Interviewer: The target is a bacterial reactive intermediate/imine deaminase: MARPGSSGLARVILFLSGQIGNVPGTRQLADTGIAGQTRQALDNITAVLTSAGSSLDRAVKCTVFLADIKDYAAMNIVYATYFPKDPPARSMVAGSGLALGARVEIECLAVAGS

The starting nanobody, numbered sequentially like the target, is: QVQLVESGGGLVQPGGSLRLSCAASGFTLSDHVMSWVRQAPGEGFEWVSSIEEDGDVYDGDSAKGRFTTSRDDAKNTLYLQMSNLQPEDTGVYYCATTDDEGFDASRVSWGQGTQVTVSS

Here is the predicted structure of the unmutated complex.
């Protein structure tokens, strides 16, 4: 949450809410498959970062939550396409249920400001 | 040792078709999720499609309705049949798999890619 009246940008860390692969502005998942949900989750993160004056290449840590560990290999390939250089630190855990029955949720921390 | 070699790219006119191949060696292709990924000139990577171990195929938005992903287990080869190609499909096409050997669980093995150029 941004504080009203802040000025004079400093380097800050944005703590984003975890994103699932829902169609933006809806509660509907964009795809039934893990690959499509991973793509949409990362697109949603990109949109949130962009709106906050950052970008995906400024992410420094991401955590991946899977509903099922069997989805790891497919998620991982799609994830790699978003971080071709200097990927952020990553943790991954599986075995928990996710909102809306999602198969993946991704939470990132990113640098914003100068 | 995992090796992936893509082939079948080339120059094609808009509306044309190509079939890409990815020959895999060092592993049994049907034991792994396999994906097609592409990179347009000056752009980032875009996931195109995946085929899972059980044969289920998942397409990215660019592939739906135009591209068909399949594999031939006897030849240990992955295929991408592309139809109705448009200039925005121009790029280098890679096959990829999560390489789950060793300590780096995030490792992805890529082929060298095959160039697809769609131009009139």
């Amino acid at each position: 949450m941004a504080r009203p009246g802040s000025s004079g940008l400093a380097r800050v860390i944005l703590f984003l809410s975890g994103q699932i692969g829902n169609v933006p502005g809806t509660r509907q998942l964009a795809d039934t498959g893990i690959a499509g949900q991973t793509r949409q989750a990362l697109d949603n993160i990109t949109a949130v970062l962009t709106s906050a004056g950052s970008s995906l290449d400024r992410a420094v840590k991401c955590t991946v939550f899977l509903a099922d560990i069997k989805d790891y290999a497919a998620m991982n390939i799609v994830y790699a396409t978003y971080f071709p250089k200097d990927p952020p630190a990553r943790s991954m855990v599986a075995g928990s249920g996710l909102a809306l029955g999602a198969r993946v949720e991704i939470e990132c921390l990113a640098v914003a400001g100068s | 040792q995992v090796q992936l070699v893509e082939s079948g790219g080339g120059l094609v006119q808009p509306g044309g078709s190509l079939r890409l191949s990815c020959a895999a060696s060092g592993f049994t292709l049907s034991d792994h999720v396999m994906s097609w990924v592409r990179q347009a000139p000056g752009e980032g990577f875009e996931w195109v499609s995946s085929i899972e171990e059980d044969g289920d195929v998942y397409d990215g938005d660019s592939a739906k309705g135009r591209f068909t992903t399949s594999r031939d287990d006897a030849k240990n080869t992955l295929y991408l049949q592309m139809s109705n190609l448009q200039p925005e499909d121009t790029g280098v096409y890679y096959c990829a798999t999560t390489d789950d050997e060793g300590f780096d669980a995030s490792r992805v093995s890529w082929g060298q890619g095959t160039q697809v150029t769609v131009s009139s």

Designer: All structures and binding changes here are computed, not measured.

Interviewer: The first design swaps nanobody glutamate 52 to tyrosine and serine 106 to arginine. Glu52 sits near the target's like-charged Asp71, and Ser106's backbone hydrogen-bonds to target Tyr72 and Asn76. What is the expected affinity change?

Designer: A large decrease, with no reliable binding pose. Arginine's bulk may outweigh any relief of charge repulsion.

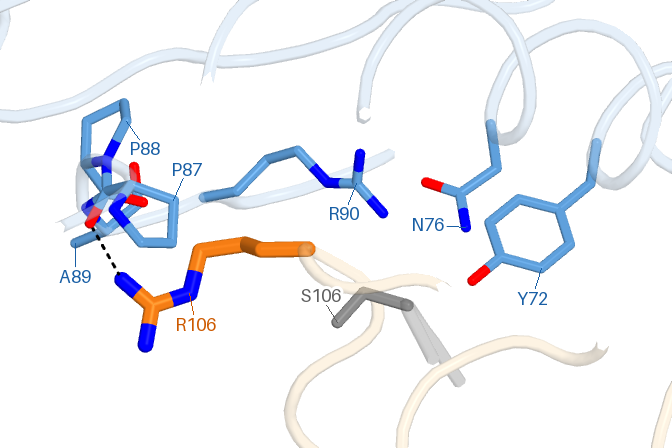
Serine 106 to arginine near target Tyr72, Asn76 and Arg90, with the old side chain gray, the new orange and the target blue. Each close-up shows one of several predicted models, with close polar atoms joined by dashes; the text counts only contacts that most of the models share.

Interviewer: Evaluate serine 106 to aspartate with valine 108 to asparagine, both in the CDR3 loop. Val108 rests against target Asn76 and Ala80.

Designer: Predicted affinity falls steeply, and the placement is uncertain. Burying these polar groups may be costly.

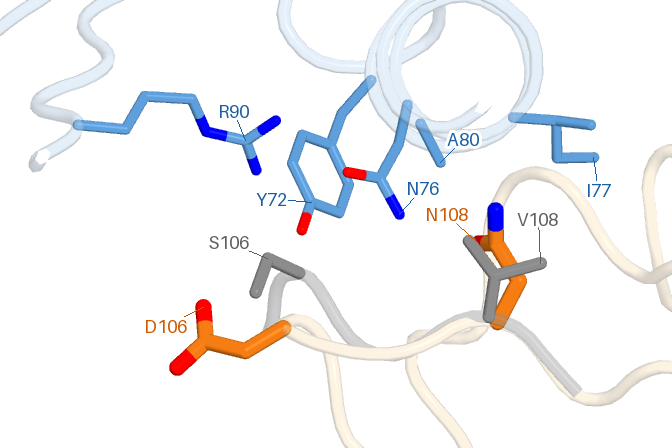
Serine 106 to aspartate and valine 108 to asparagine, overlaid on the earlier pose near target Asn76 and Ala80.

Interviewer: Does it attach better with threonine 97 to serine and threonine 98 to isoleucine? Thr97 grazes target Ile77, while Thr98 hydrogen-bonds to target Ala73 and Asn76.

Designer: No, it is predicted to attach far less well, with no dependable pose. Isoleucine lacks the hydroxyl that probably supports those bonds.

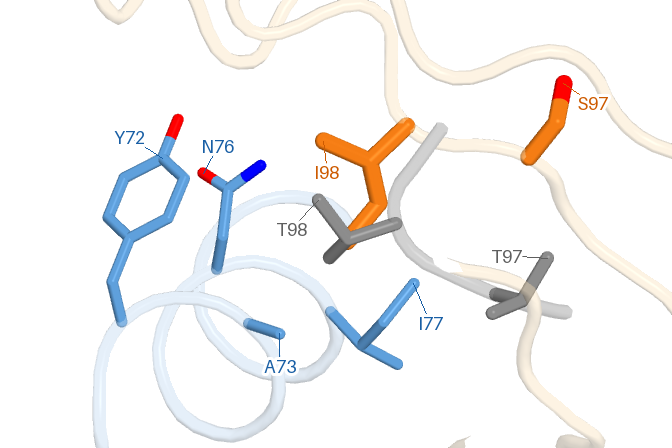
Threonine 97 to serine and threonine 98 to isoleucine near target Ala73, Asn76 and Ile77.

Interviewer: Should threonine 97 to aspartate and valine 108 to isoleucine, beside target Ile77 and Ala80 respectively, go into affinity maturation?

Designer: No, they badly undermine predicted binding and leave the pose unresolved. A charge near hydrophobic Ile77 may be unwelcome.

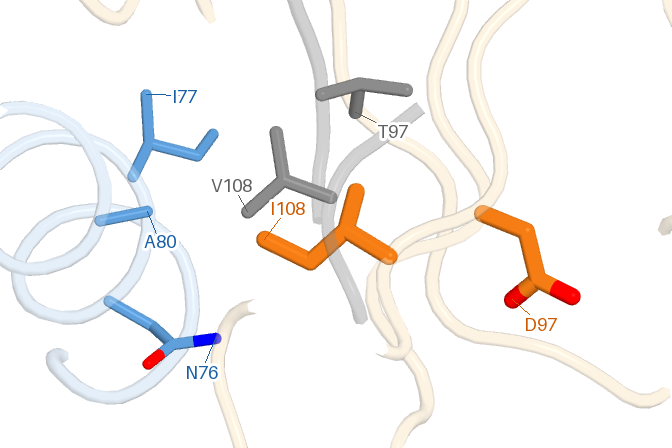
Threonine 97 to aspartate and valine 108 to isoleucine near target Ile77 and Ala80.

Interviewer: What is expected from valine 33 to glutamine and tyrosine 58 to histidine? Val33 touches target Ala73 and Ala74, and Tyr58 covers target Gly33.

Designer: A large loss of predicted affinity, with no clear docking. These small target residues may prefer less polar partners.

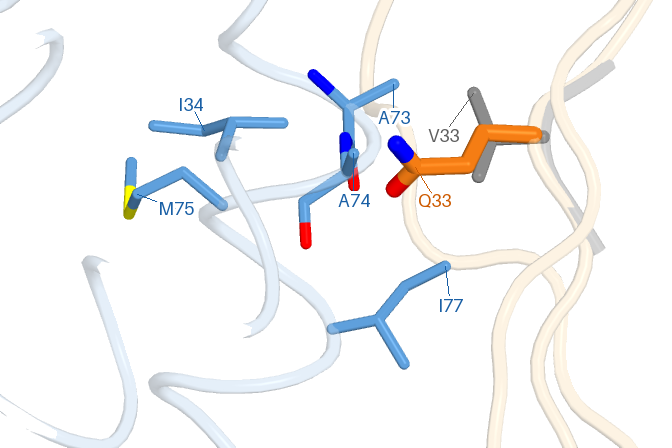
Valine 33 to glutamine, overlaid on the earlier pose near target Ala73 and Ala74.

Interviewer: Evaluate serine 106 to asparagine with valine 108 to leucine. Both original residues contact target Asn76.

Designer: Modelled affinity drops sharply, and no trustworthy pose emerges. This stretch may have little room for larger side chains.

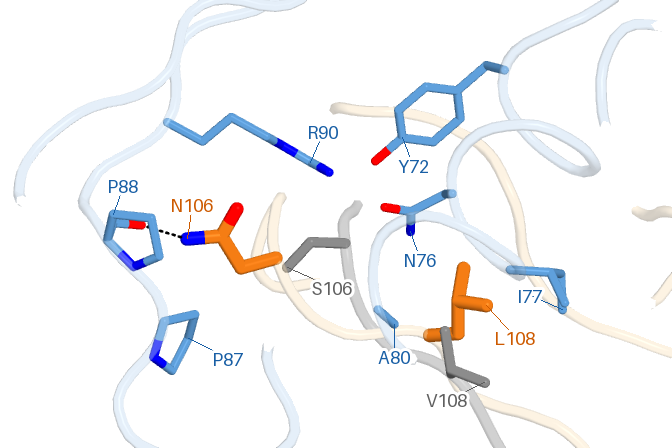
Serine 106 to asparagine and valine 108 to leucine near target Tyr72, Asn76 and Ala80.

Interviewer: Is attachment better after serine 35 to leucine and aspartate 59 to glutamate? Ser35 meets target Ile77, and Asp59 brushes target Asp31.

Designer: No, it is predicted to be much worse. The pose is too uncertain for contacts to explain why.

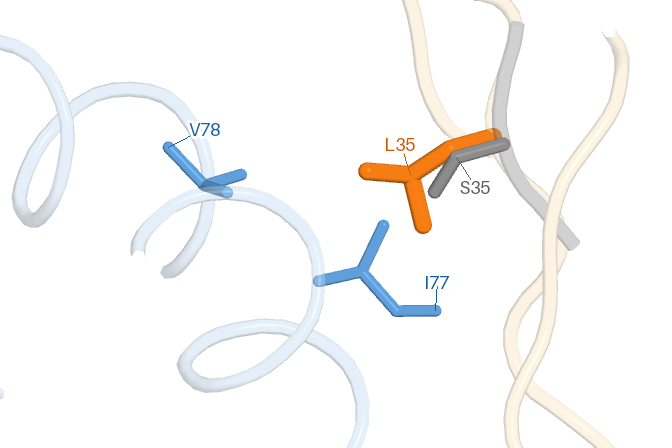
Serine 35 to leucine near target Ile77 and Val78.

Interviewer: Should serine 35 to leucine go forward with alanine 96 to leucine instead? Ala96 only just reaches target Ile77.

Designer: No, predicted binding weakens. Both leucines contact Ile77, but binder Thr98 loses its hydrogen bonds and binder Trp47 loses target Val78. The added bulk probably shifts the fit.

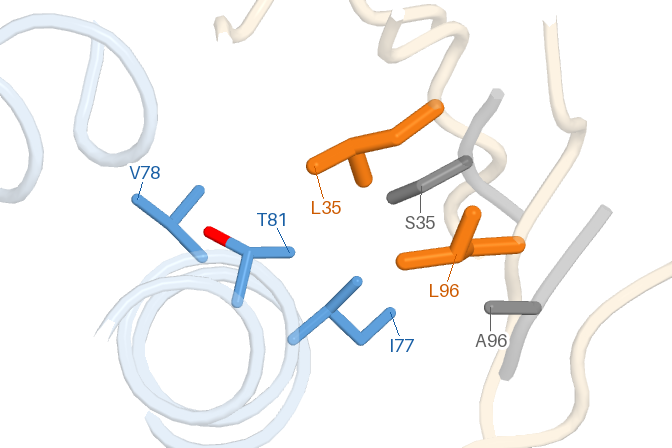
Serine 35 to leucine and alanine 96 to leucine near target Ile77, Val78 and Thr81.

Interviewer: What change is expected from threonine 98 to serine and alanine 105 to glutamate? Thr98 bonds to target Ala73 and Asn76, and Ala105's backbone to target Tyr72.

Designer: A predicted increase in affinity, making this the current lead. Ser98 keeps the Asn76 bond and touches target Ala73 and Ile77, while Glu105 lies against target Tyr79, Ala80 and Pro87. Binder Ser106 loses its backbone bonds, but Gly102 and Asp104 gain them to target Tyr72, and Phe103 to target Arg90. The loop seems to settle better, though neither swap can be credited alone.

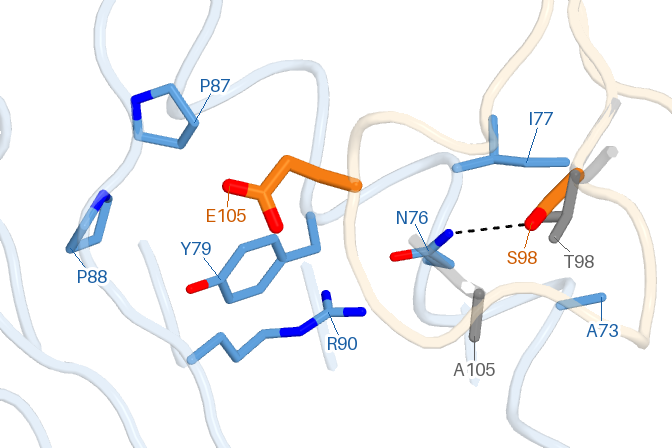
Threonine 98 to serine and alanine 105 to glutamate near target Asn76, Tyr79 and Pro87.

Interviewer: On that lead, evaluate valine 33 to leucine and glutamate 105 to leucine. Val33 touches target Ala73, Ala74 and Ile77, and Glu105 has the contacts just described.

Designer: Computed affinity decreases greatly, with no convincing pose. Crowding at 33 or an unsettled loop at 105 could be responsible.

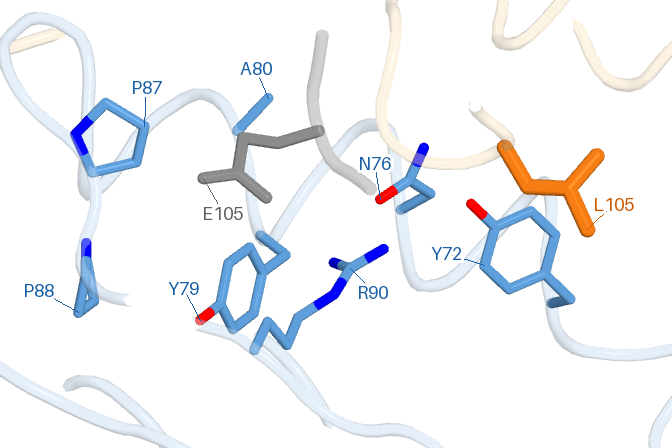
Glutamate 105 to leucine, overlaid on the earlier pose near target Tyr79, Ala80 and Pro87.

Interviewer: Does it attach better with that same valine 33 to threonine, plus glycine 102 to aspartate? Gly102's backbone bonds to target Tyr72.

Designer: No, predicted attachment is far weaker. Thr33 retains only target Ala74, Asp102 merely skims Tyr72, and binder Asp104 loses backbone bonds. The fit may depend on valine's nonpolar surface, glycine's flexibility or both.

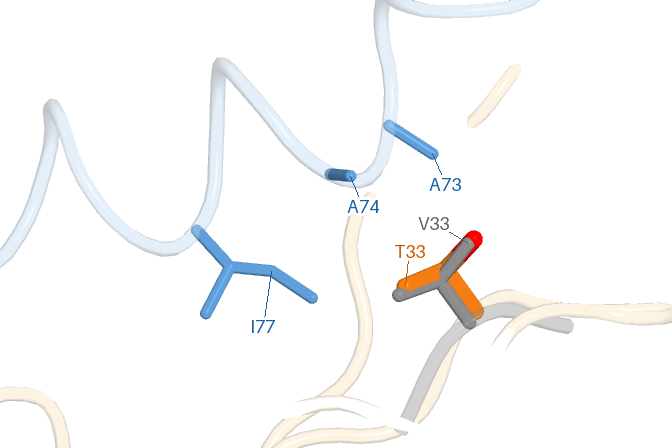
Valine 33 to threonine near target Ala73, Ala74 and Ile77.

Interviewer: Should serine 35 to aspartate and alanine 96 to asparagine, both beside target Ile77, enter maturation?

Designer: No, modelled binding suffers severely, without a credible pose. Larger polar groups probably fit poorly against that hydrophobic side chain.

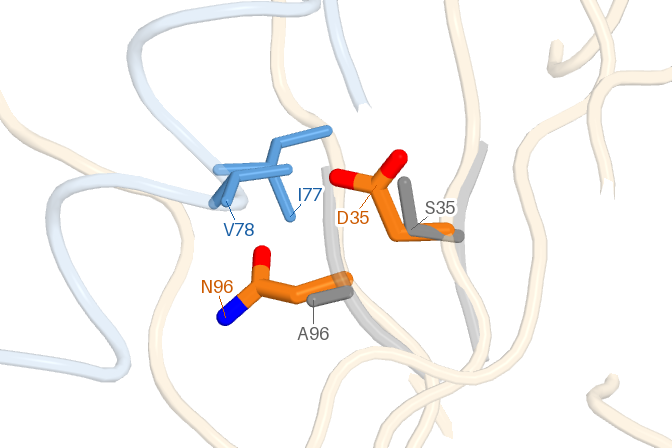
Serine 35 to aspartate and alanine 96 to asparagine, overlaid on the earlier pose near target Ile77 and Val78.

Interviewer: What is expected from serine 50 to aspartate and phenylalanine 103 to serine? Ser50 grazes target Ala35, and Phe103's backbone bonds to target Arg90.

Designer: Higher predicted affinity, so both swaps join the current lead. Asp50 makes only glancing contact. Ser103's backbone bonds to target Tyr72 and Arg90, and binder Asp99 gains hydrogen bonds to target Tyr72 and Asn76, although binder Gly102 and Asp104 give up bonds there. Removing the ring may let the loop resettle, but Asp50 could also contribute.

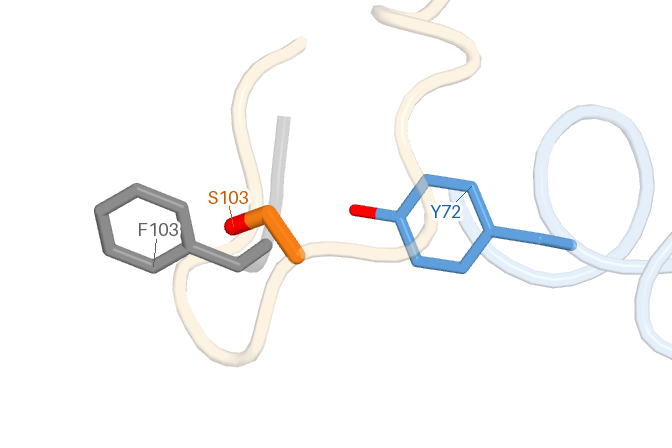
Phenylalanine 103 to serine near target Tyr72.

Interviewer: Evaluate serine 103 to phenylalanine with glutamate 105 to arginine. Both backbones currently bond to target Tyr72.

Designer: Predicted affinity decreases. Both new residues touch the target only lightly, and binder Asp99 loses its bonds. That fits a preference for serine at 103, though the charge reversal near target Arg90 may matter too.

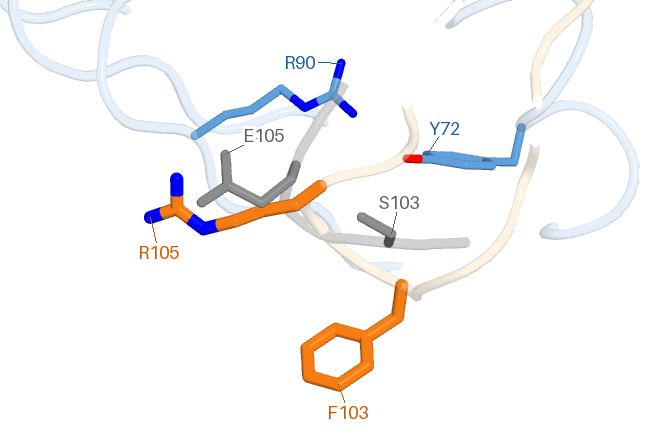
Serine 103 to phenylalanine and glutamate 105 to arginine near target Tyr72 and Arg90.

Interviewer: Is attachment better after aspartate 99 to arginine and valine 108 to isoleucine? Asp99 bonds to target Tyr72 and Asn76, and Val108 meets target Asn76, Ile77 and Ala80.

Designer: No, it is expected to be much poorer. Arg99 finds no stable partner, Ile108 keeps only Asn76, and the loop loses bonds to target Arg90 and Met92. Aspartate may help hold the loop in place.

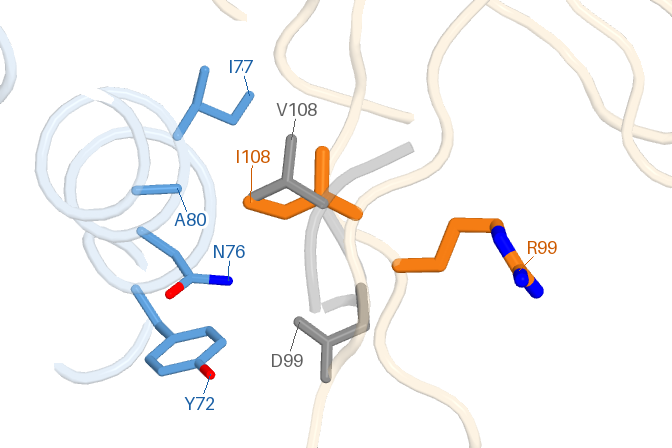
Aspartate 99 to arginine and valine 108 to isoleucine near target Tyr72, Asn76 and Ala80.

Interviewer: Should tyrosine 58 to proline and serine 103 to asparagine go forward? Tyr58 covers target Gly33, and Ser103 bonds to target Tyr72 and Arg90.

Designer: No, they greatly weaken predicted binding. Pro58 makes no lasting contact, Asn103 only brushes Tyr72, and binder Asp61 loses its salt bridge to target Arg39. Losing the ring and enlarging 103 may loosen separate parts of the interface.

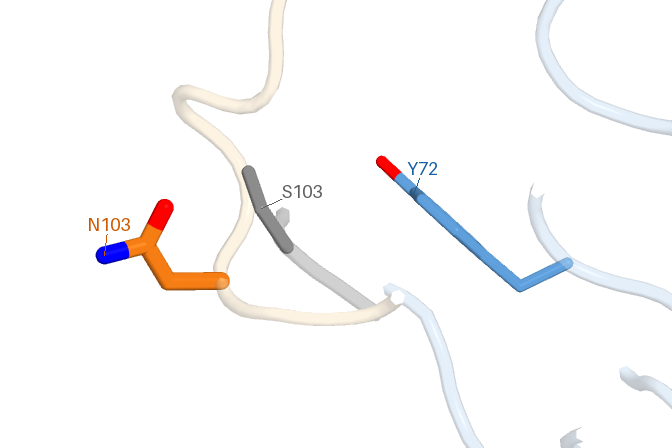
Serine 103 to asparagine near target Tyr72.

Interviewer: Which design is best overall?

Designer: The one combining serine 50 to aspartate, threonine 98 to serine, phenylalanine 103 to serine and alanine 105 to glutamate. It is predicted to bind far better than the start, with a confidently modelled interface.

Its sequence is: QVQLVESGGGLVQPGGSLRLSCAASGFTLSDHVMSWVRQAPGEGFEWVSDIEEDGDVYDGDSAKGRFTTSRDDAKNTLYLQMSNLQPEDTGVYYCATSDDEGSDESRVSWGQGTQVTVSS

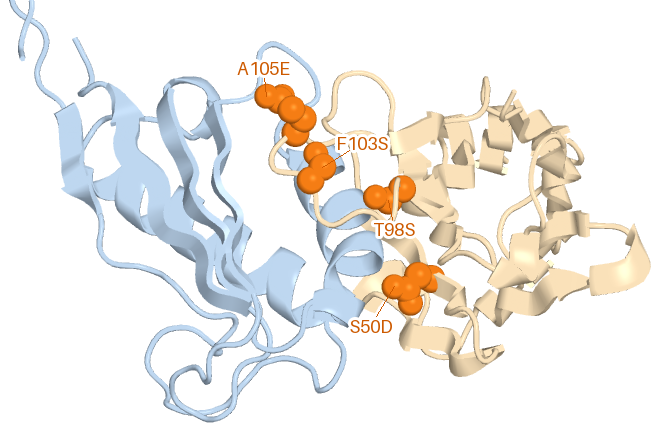
The final complex, with the target pale blue, the binder pale orange and the changed side chains as orange spheres.

Interviewer: What does this target want from a binder?

Designer: The predictions favor compact side chains against the target helix spanning Tyr72 to Thr81: valines at binder positions 33 and 108, and serines at 35 and 98. Binder Val37, Phe45, Trp47 and Tyr58 add nonpolar and aromatic packing, and Asp61 pairs with target Arg39.

They also favor a polar CDR3. Its Ser98, Asp99 and Ser106 hydrogen-bond to target Asn76, while Ser103, Asp104 and Glu105 engage target Tyr72 or Arg90 through their backbones.

They disfavor designs with extra bulk or charge beside target Ile77, larger residues at binder 102, 103 or 106, or replacements for Val33, Tyr58 or Val108. Because the swaps come in pairs, each single-position preference remains an inference.